Fitting a nanobody to Immunity protein 26

The surface this nanobody covers on Immunity protein 26, from Bacteroidota, is a mix of helices and loops. It includes a largely hydrophobic stretch near the N-terminus and a more charged region from later in the chain. Every structure and binding effect described here is computed, not measured.

The target sequence: MGRLSDFFPEGIKQEIANFNLEIGNVIKCFTSHTNPPKEKRFVILGINDEGNYVGSVFINTNVNFNIINSQELLELQYPIKNQANDYLDHDSFIDCSELFEFDRQSLYDLLMKEPERALGKVLPEDLEKLFTLVKSSPIIEPKILKEYKLN

The starting nanobody: EVQLVESGGGLVRAGGSLRLSCAASLRIPLDYFNMVGWFRQDPGKEREFVAAIVVRLGHPSYPDSVKGRFTISKDNARNAVYLQMNNLKPEDTAVYYCAVGRNGSLDLDAFNYWGQGTQVTVSS

Folding the sequences together gives this model.
């Protein structure tokens, strides 16, 4: 079979990349936000005023209890089941204790090249719970929350 | 869980028409999927792309073999996808599958969920 992508104009591919970077989308990308750098799944929760950065929360298969070692931090781990959420490989936890920035243009360029890295949106009920956890966080700096309209 | 159920297949004479339906039995709204498509397959052959629609944009794509004869459409309210097949030819005889996928790929690996298929037979 020829490539299905050959049947889509470049303008359609551009539109897809743009809407796959909207709030609620899960992206898989190699990131230096971790040490060592590695492939991570994250959920976009906010976009800054200039529109050039997205604020995101990471998805982890396991909670690292050496780092997540207080009730406060543990309450910011949102459990998410693989069965209803095909952007996951395993039952996982979304870590709402920290918001990470990604350059939007870099993600767009990645999705134009490797569009399969856009894994779809979280369900509406999960998104609302993620907003609640992040907005109420006593840990994330208030200026960061305000920057991404998560205050 | 996503389940897809095709219907509307059957036997038809060349030149005739059929309308296939694909009903999604799911909690997830259709507009949460990236692509919906129709594929067909003869025994022992690879699946052949027949029609696809990028759900968010509502724009369909077709290979030349069916362009102008087949029309894909969706109904978000019913969580349903349709394939209108006109001017059918014996070469269109196959098992037809609907498929959906959530990732952003524009290739076959975009489709994570497949129906069981419905037989279309076009007699000369």
């Amino acid at each position: 079979m020829g490539r299905l992508s050959d049947f889509f104009p470049e303008g359609i591919k551009q539109e897809i990349a743009n809407f796959n970077l909207e709030i609620g989308n899960v992206i898989k990308c190699f990131t230096s936000h971790t040490n060592p750098p590695k492939e991570k799944r994250f959920v976009i929760l906010g976009i800054n005023d200039e529109g050039n950065y997205v604020g995101s929360v990471f998805i982890n298969t396991n909670v690292n209890f050496n780092i997540i070692n207080s009730q406060e931090l543990l309450e910011l781990q949102y459990p998410i089941k693989n069965q209803a959420n095909d952007y996951l490989d395993h039952d996982s936890f979304i870590d709402c204790s920290e918001l990470f920035e990604f350059d939007r243009q870099s993600l767009y360029d990645l999705l134009m090249k490797e569009p399969e890295r856009a894994l779809g949106k979280v369900l509406p009920e999960d998104l609302e719970k993620l907003f609640t956890l992040v907005k109420s966080s006593p840990i994330i700096e208030p200026k960061i929350l305000k920057e991404y309209k998560l205050n | 869980e996503v389940q897809l159920v095709e219907s509307g297949g059957g036997l038809v004479r060349a030149g005739g028409s059929l309308r296939l339906s694909c009903a999604a039995s799911l909690r997830i709204p259709l507009d949460y999927f990236n692509m919906v498509g129709w594929f067909r397959q003869d025994p022992g052959k690879e699946r052949e792309f027949v029609a696809a629609i990028v759900v968010r944009l509502g724009h369909p794509s077709y290979p030349d073999s069916v362009k102008g004869r087949f029309t894909i459409s969706k109904d978000n309210a019913r969580n349903a996808v349709y394939l209108q097949m006109n001017n059918l030819k014996p070469e269109d005889t196959a098992v037809y599958y609907c498929a959906v996928g959530r990732n952003g790929s524009l290739d076959l690996d975009a489709f994570n969920y497949w129906g069981q298929g419905t037989q279309v037979t076009v007699s000369s």

Residues are numbered sequentially along each chain, not by an antibody scheme. Each step mutates the current lead, the best design so far, mostly in its three binding loops, CDR1 to CDR3.

We begin with V54Y in CDR2, where valine rests against the target's F8 and I16. Predicted affinity for the V54Y variant goes down. Tyrosine meets the target's I12 and I16 but leaves F8, and the binder's L57 loses target F19. The ring may be too bulky here, and the starting design remains the current lead.

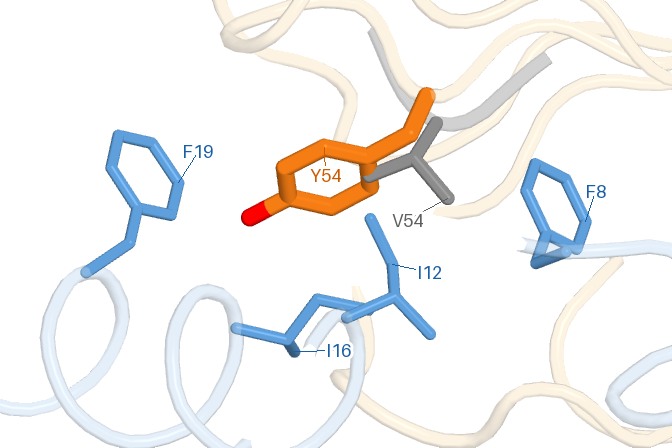
V54Y beside target F8, I12, I16 and F19, with the old side chain gray, the new one orange and target residues blue. Dashes in these pictures mark polar contacts in a single prediction; the text goes by what most predictions agree on, which may be fewer bonds.

Next is S105T in CDR3, at a serine that contacts target E116. Modelled binding after S105T is weaker, so serine stays. Threonine adds target P115, while the binder gains one hydrogen bond elsewhere and loses another. These contacts do not explain the decline.

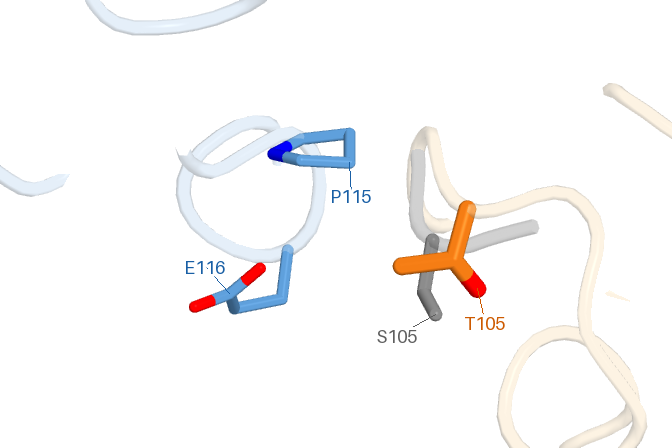
S105T with target P115 and E116.

G101I replaces a CDR3 glycine that has no lasting contact with the target. What G101I does to predicted binding is strengthen it, and the mutation joins the current lead. Isoleucine only grazes target L4, and the binder's D107 loses a hydrogen bond to that residue's backbone. The benefit may therefore come from steadying the loop, since isoleucine allows far fewer backbone shapes than glycine.

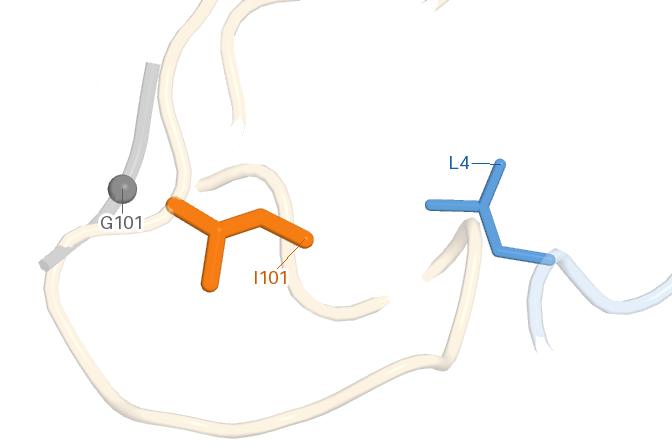
G101I with target L4.

The next step pairs Y32W and N34F in CDR1. The tyrosine lies against the target's K121, L123 and P124, while the asparagine brushes its I16. Predicted affinity for this variant drops, and neither mutation is kept. Tryptophan adds target V122 and phenylalanine meets target I16 and F19, but the binder's L106 loses target K13. Either larger ring could be straining the fit.

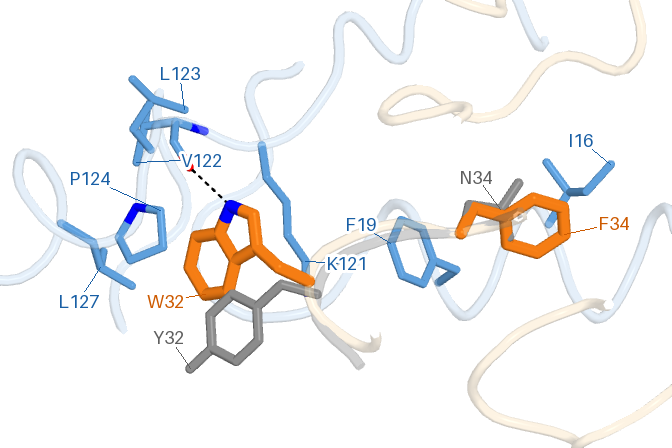
Y32W and N34F near target I16, F19 and K121 to P124, with the old binder laid onto the new pose.

A52I enlarges a CDR2 alanine that only just reaches target L4. Computed binding after A52I is about the same, so the current lead stands. Isoleucine makes fuller contact with that leucine, and the binder's L106 picks up target P115, apparently for little net benefit.

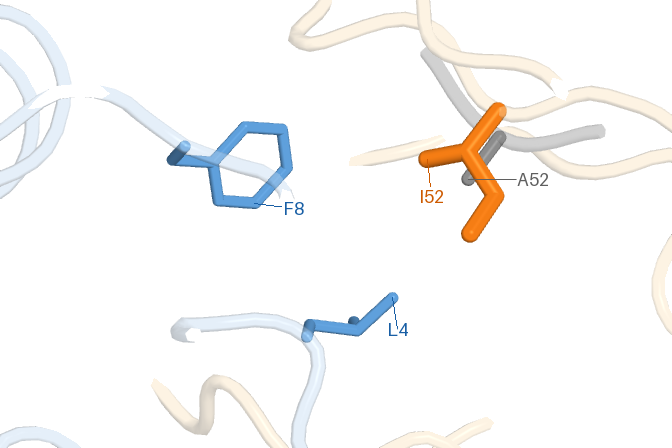
A52I with target L4 and F8.

L108G removes a CDR3 side chain lying along the target's M1, G2, R3 and L4. Its predicted effect is to leave binding roughly as is, and it is not carried forward. Glycine retains only a glancing contact with target L4, while the binder's L106 gains target I16. Despite its many neighbours, the leucine at 108 seems to contribute little.

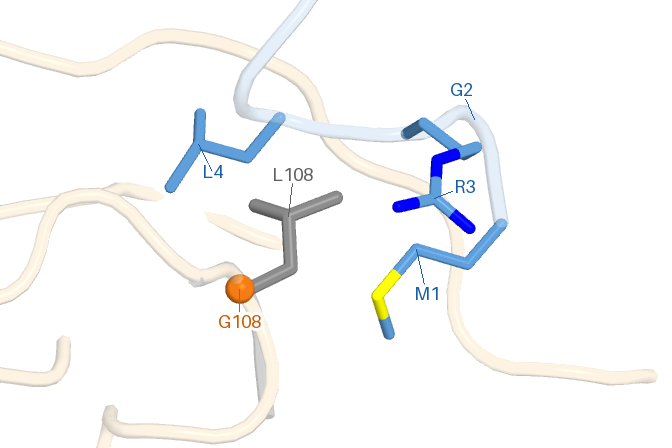
L108G with target M1, G2, R3 and L4.

R102K and L106E come together in CDR3. The arginine forms a salt bridge with target D86 and a hydrogen bond to the backbone of target K121. The leucine touches target K13 and makes backbone hydrogen bonds with target L4 and S5. Predicted affinity for the pair goes down, and both are dropped. Lysine keeps the salt bridge but loses the K121 bond. Glutamate lies against target S5 and P115, giving up K13 and the S5 bond. Either loss could matter, as could the cost of partly burying a new charge.

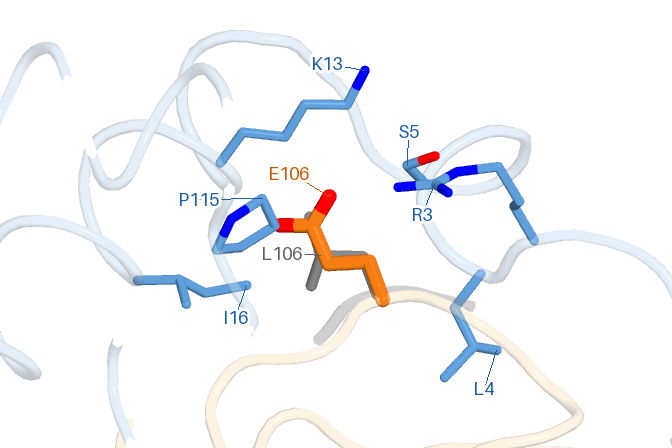
L106E among target L4, S5, K13 and P115.

Another CDR3 step combines N103S and L108I. The asparagine contacts target E116 and L119, and the leucine spans target M1 to L4. Modelled binding after both mutations is essentially unchanged, so neither is adopted. Serine keeps L119, isoleucine keeps M1 and L4, and the binder's N34 gains a hydrogen bond to target N20. The lost contacts may be minor, or offset by that bond.

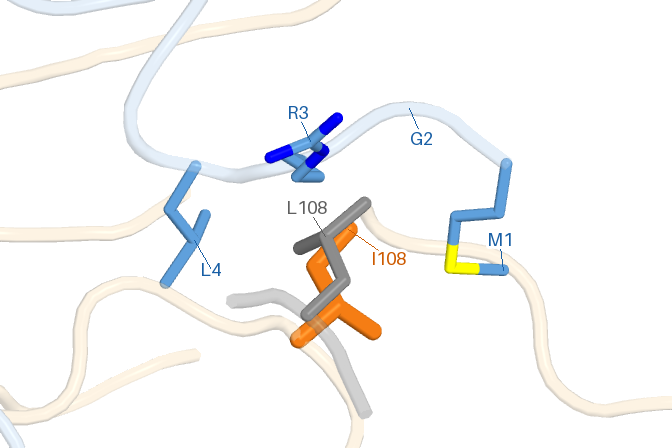
L108I with target M1, G2, R3 and L4.

D31E in CDR1 arrives with L57F in CDR2. The aspartate skims target F19, and the leucine sits against target I12 and E15. What the pair does to predicted binding is weaken it, so the current lead holds. Glutamate finds no stable partner, while phenylalanine trades target I12 for I16 and F19. The ring may fit this helix less well, though its effect is not isolated.

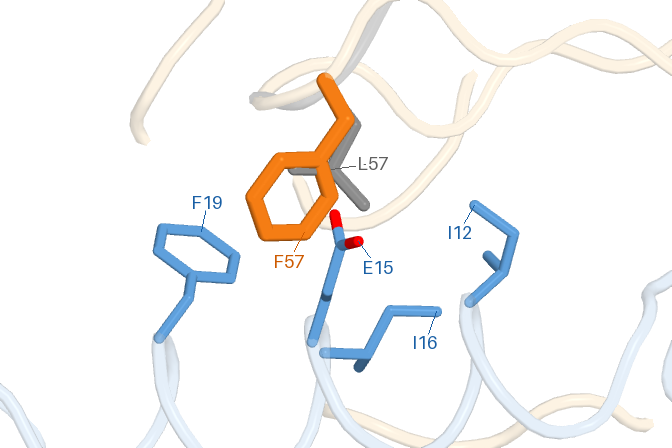
L57F with target I12, E15, I16 and F19.

R56S and N103F follow. The CDR2 arginine touches target F19 and forms a salt bridge with target E22, though it sits near the target's positively charged K121. The CDR3 asparagine contacts target E116 and L119. Predicted affinity for this variant falls sharply, and it is set aside. Serine keeps only F19, and phenylalanine only L119. The missing salt bridge is a plausible cause, but a large ring at 103 could also be costly.

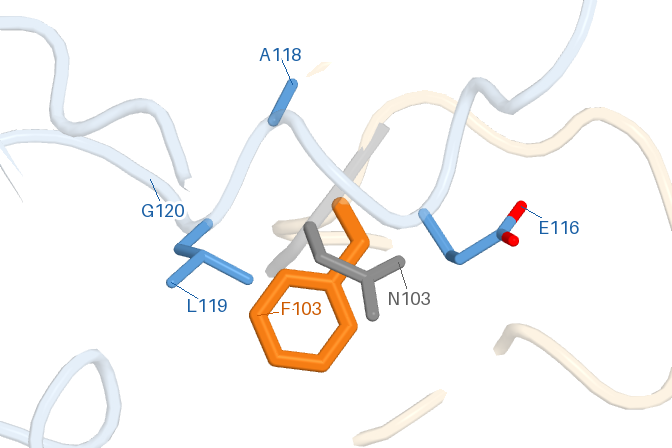
N103F with target E116, A118, L119 and G120.

R27D reverses a CDR1 charge that, in the current lead, lightly brushes target L123 and E125. Computed binding after R27D is much the same, and arginine stays. Aspartate makes no persistent contact, while the binder's R102 gains a hydrogen bond to the backbone of target A84. Position 27 is probably too peripheral for its charge to count for much.

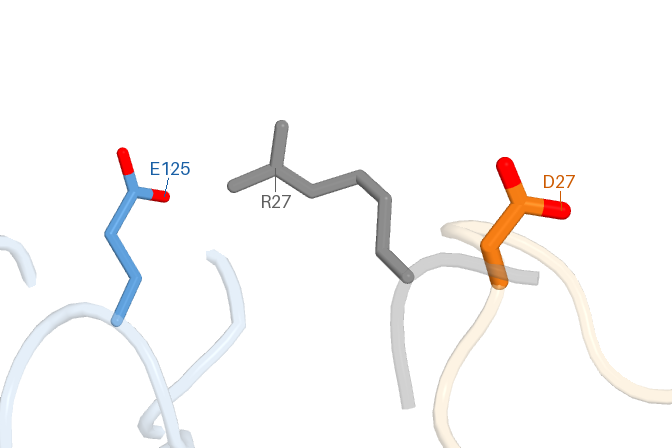
R27D with target E125.

G104V and S105I alter neighbours in CDR3. The glycine shares a backbone hydrogen bond with target A118, and the serine touches target E116. Together they are predicted to weaken binding greatly, and neither is kept. Valine presses against target I16, N20 and P115, and isoleucine also reaches P115, but the A118 bond disappears. Branched side chains may push this loop out of place, which would also fit the S105T result.

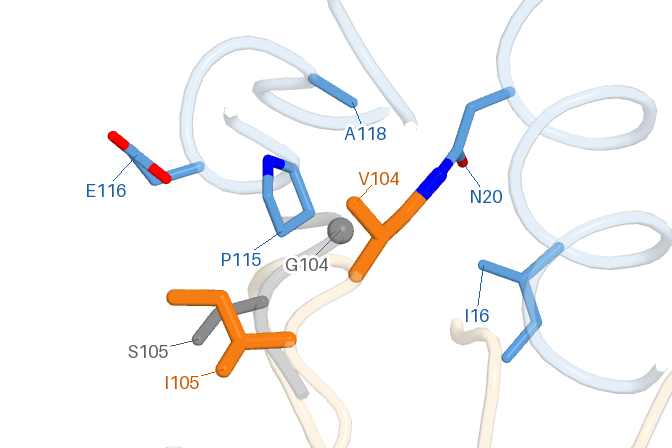
G104V and S105I with target I16, N20, P115, E116 and A118.

G104Y changes that same glycine, the partner of target A118, on its own. Predicted affinity for the G104Y variant goes down steeply, so glycine remains. Like valine, tyrosine contacts target I16, N20 and P115 and loses the backbone bond. The likely lesson is that these side chains stop the two backbones from coming close enough to pair.

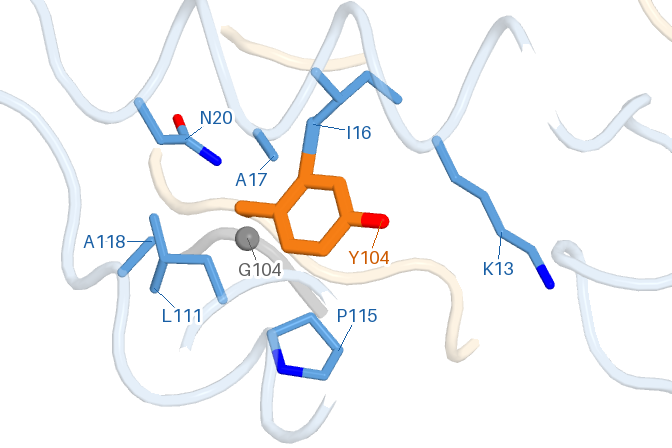
G104Y among target I16, N20, P115 and A118.

L108F revisits the CDR3 leucine beside target M1 to L4. Modelled binding after L108F is stronger, and the mutation enters the current lead. Phenylalanine contacts the target's M1, R3 and L4 and now reaches its F7, while the binder's V54 gains target F19. Reaching that aromatic neighbour may explain why phenylalanine helps where glycine and isoleucine make little apparent difference.

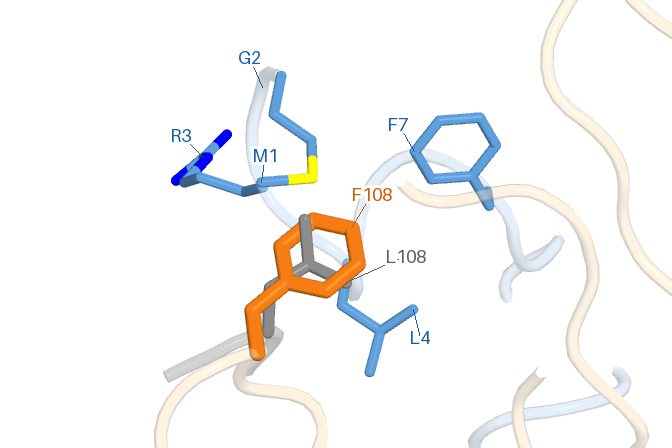
L108F with target M1 to L4 and F7.

H59Y in CDR2 is paired with N103T in CDR3. The histidine rests on target F8 and I12, and the asparagine on target L119. What these mutations do to predicted binding is strengthen it, and both are carried forward. Tyrosine adds target P9, threonine holds L119, and the binder's N34 gains contact with target F19 and a hydrogen bond to target N20. Broader coverage by tyrosine is a reasonable explanation, but neither mutation can be credited alone.

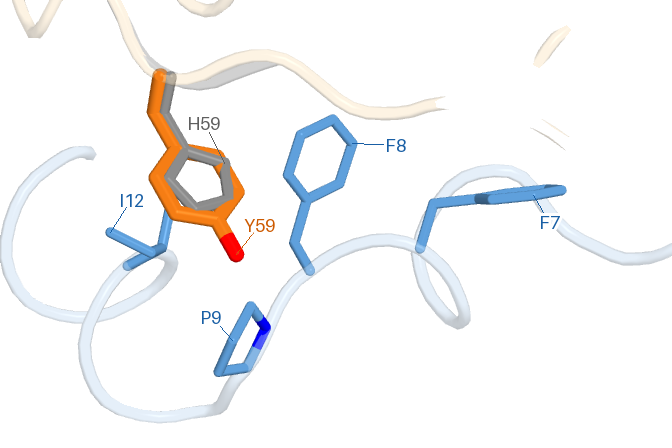
H59Y with target F7, F8, P9 and I12.

The best design overall carries H59Y, G101I, N103T and L108F. Its predicted binding is far better than the starting nanobody's, and its interface is modelled with confidence.

The final sequence: EVQLVESGGGLVRAGGSLRLSCAASLRIPLDYFNMVGWFRQDPGKEREFVAAIVVRLGYPSYPDSVKGRFTISKDNARNAVYLQMNNLKPEDTAVYYCAVIRTGSLDFDAFNYWGQGTQVTVSS

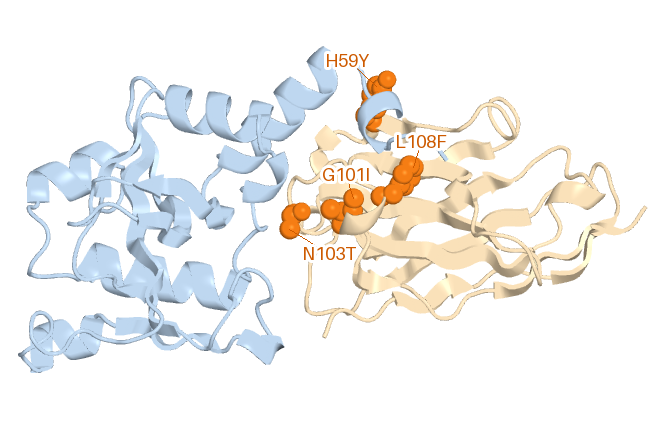
The final complex, with the target pale blue, the binder pale orange and the side chains that differ from the start as orange spheres.

So what does this target want? The predictions favor well-fitted hydrophobic coverage of its N-terminal region. That means phenylalanine at binder position 108 to reach target F7, and aliphatic side chains at 54 and probably 57 against the helix carrying target I12 to F19. They also favor isoleucine at binder position 101, perhaps as loop support, and tyrosine at 59 together with threonine at 103.

Around that patch, the favored designs keep their polar links. Binder R56 pairs with target E22, binder R102 with target D86 and the K121 backbone, and the backbone of binder L106 with target S5, although none of these three is tested alone. The case is clearest for glycine at binder position 104, whose backbone pairs with target A118, with a small serine beside it at 105.

The predictions argue against adding bulk at binder positions 54, 104 and 105, or at 32 and 34 together, and show little to gain from the changes tried at 27 and 52. They favor extra contact where it fits comfortably and leaves the close approach of CDR3 intact.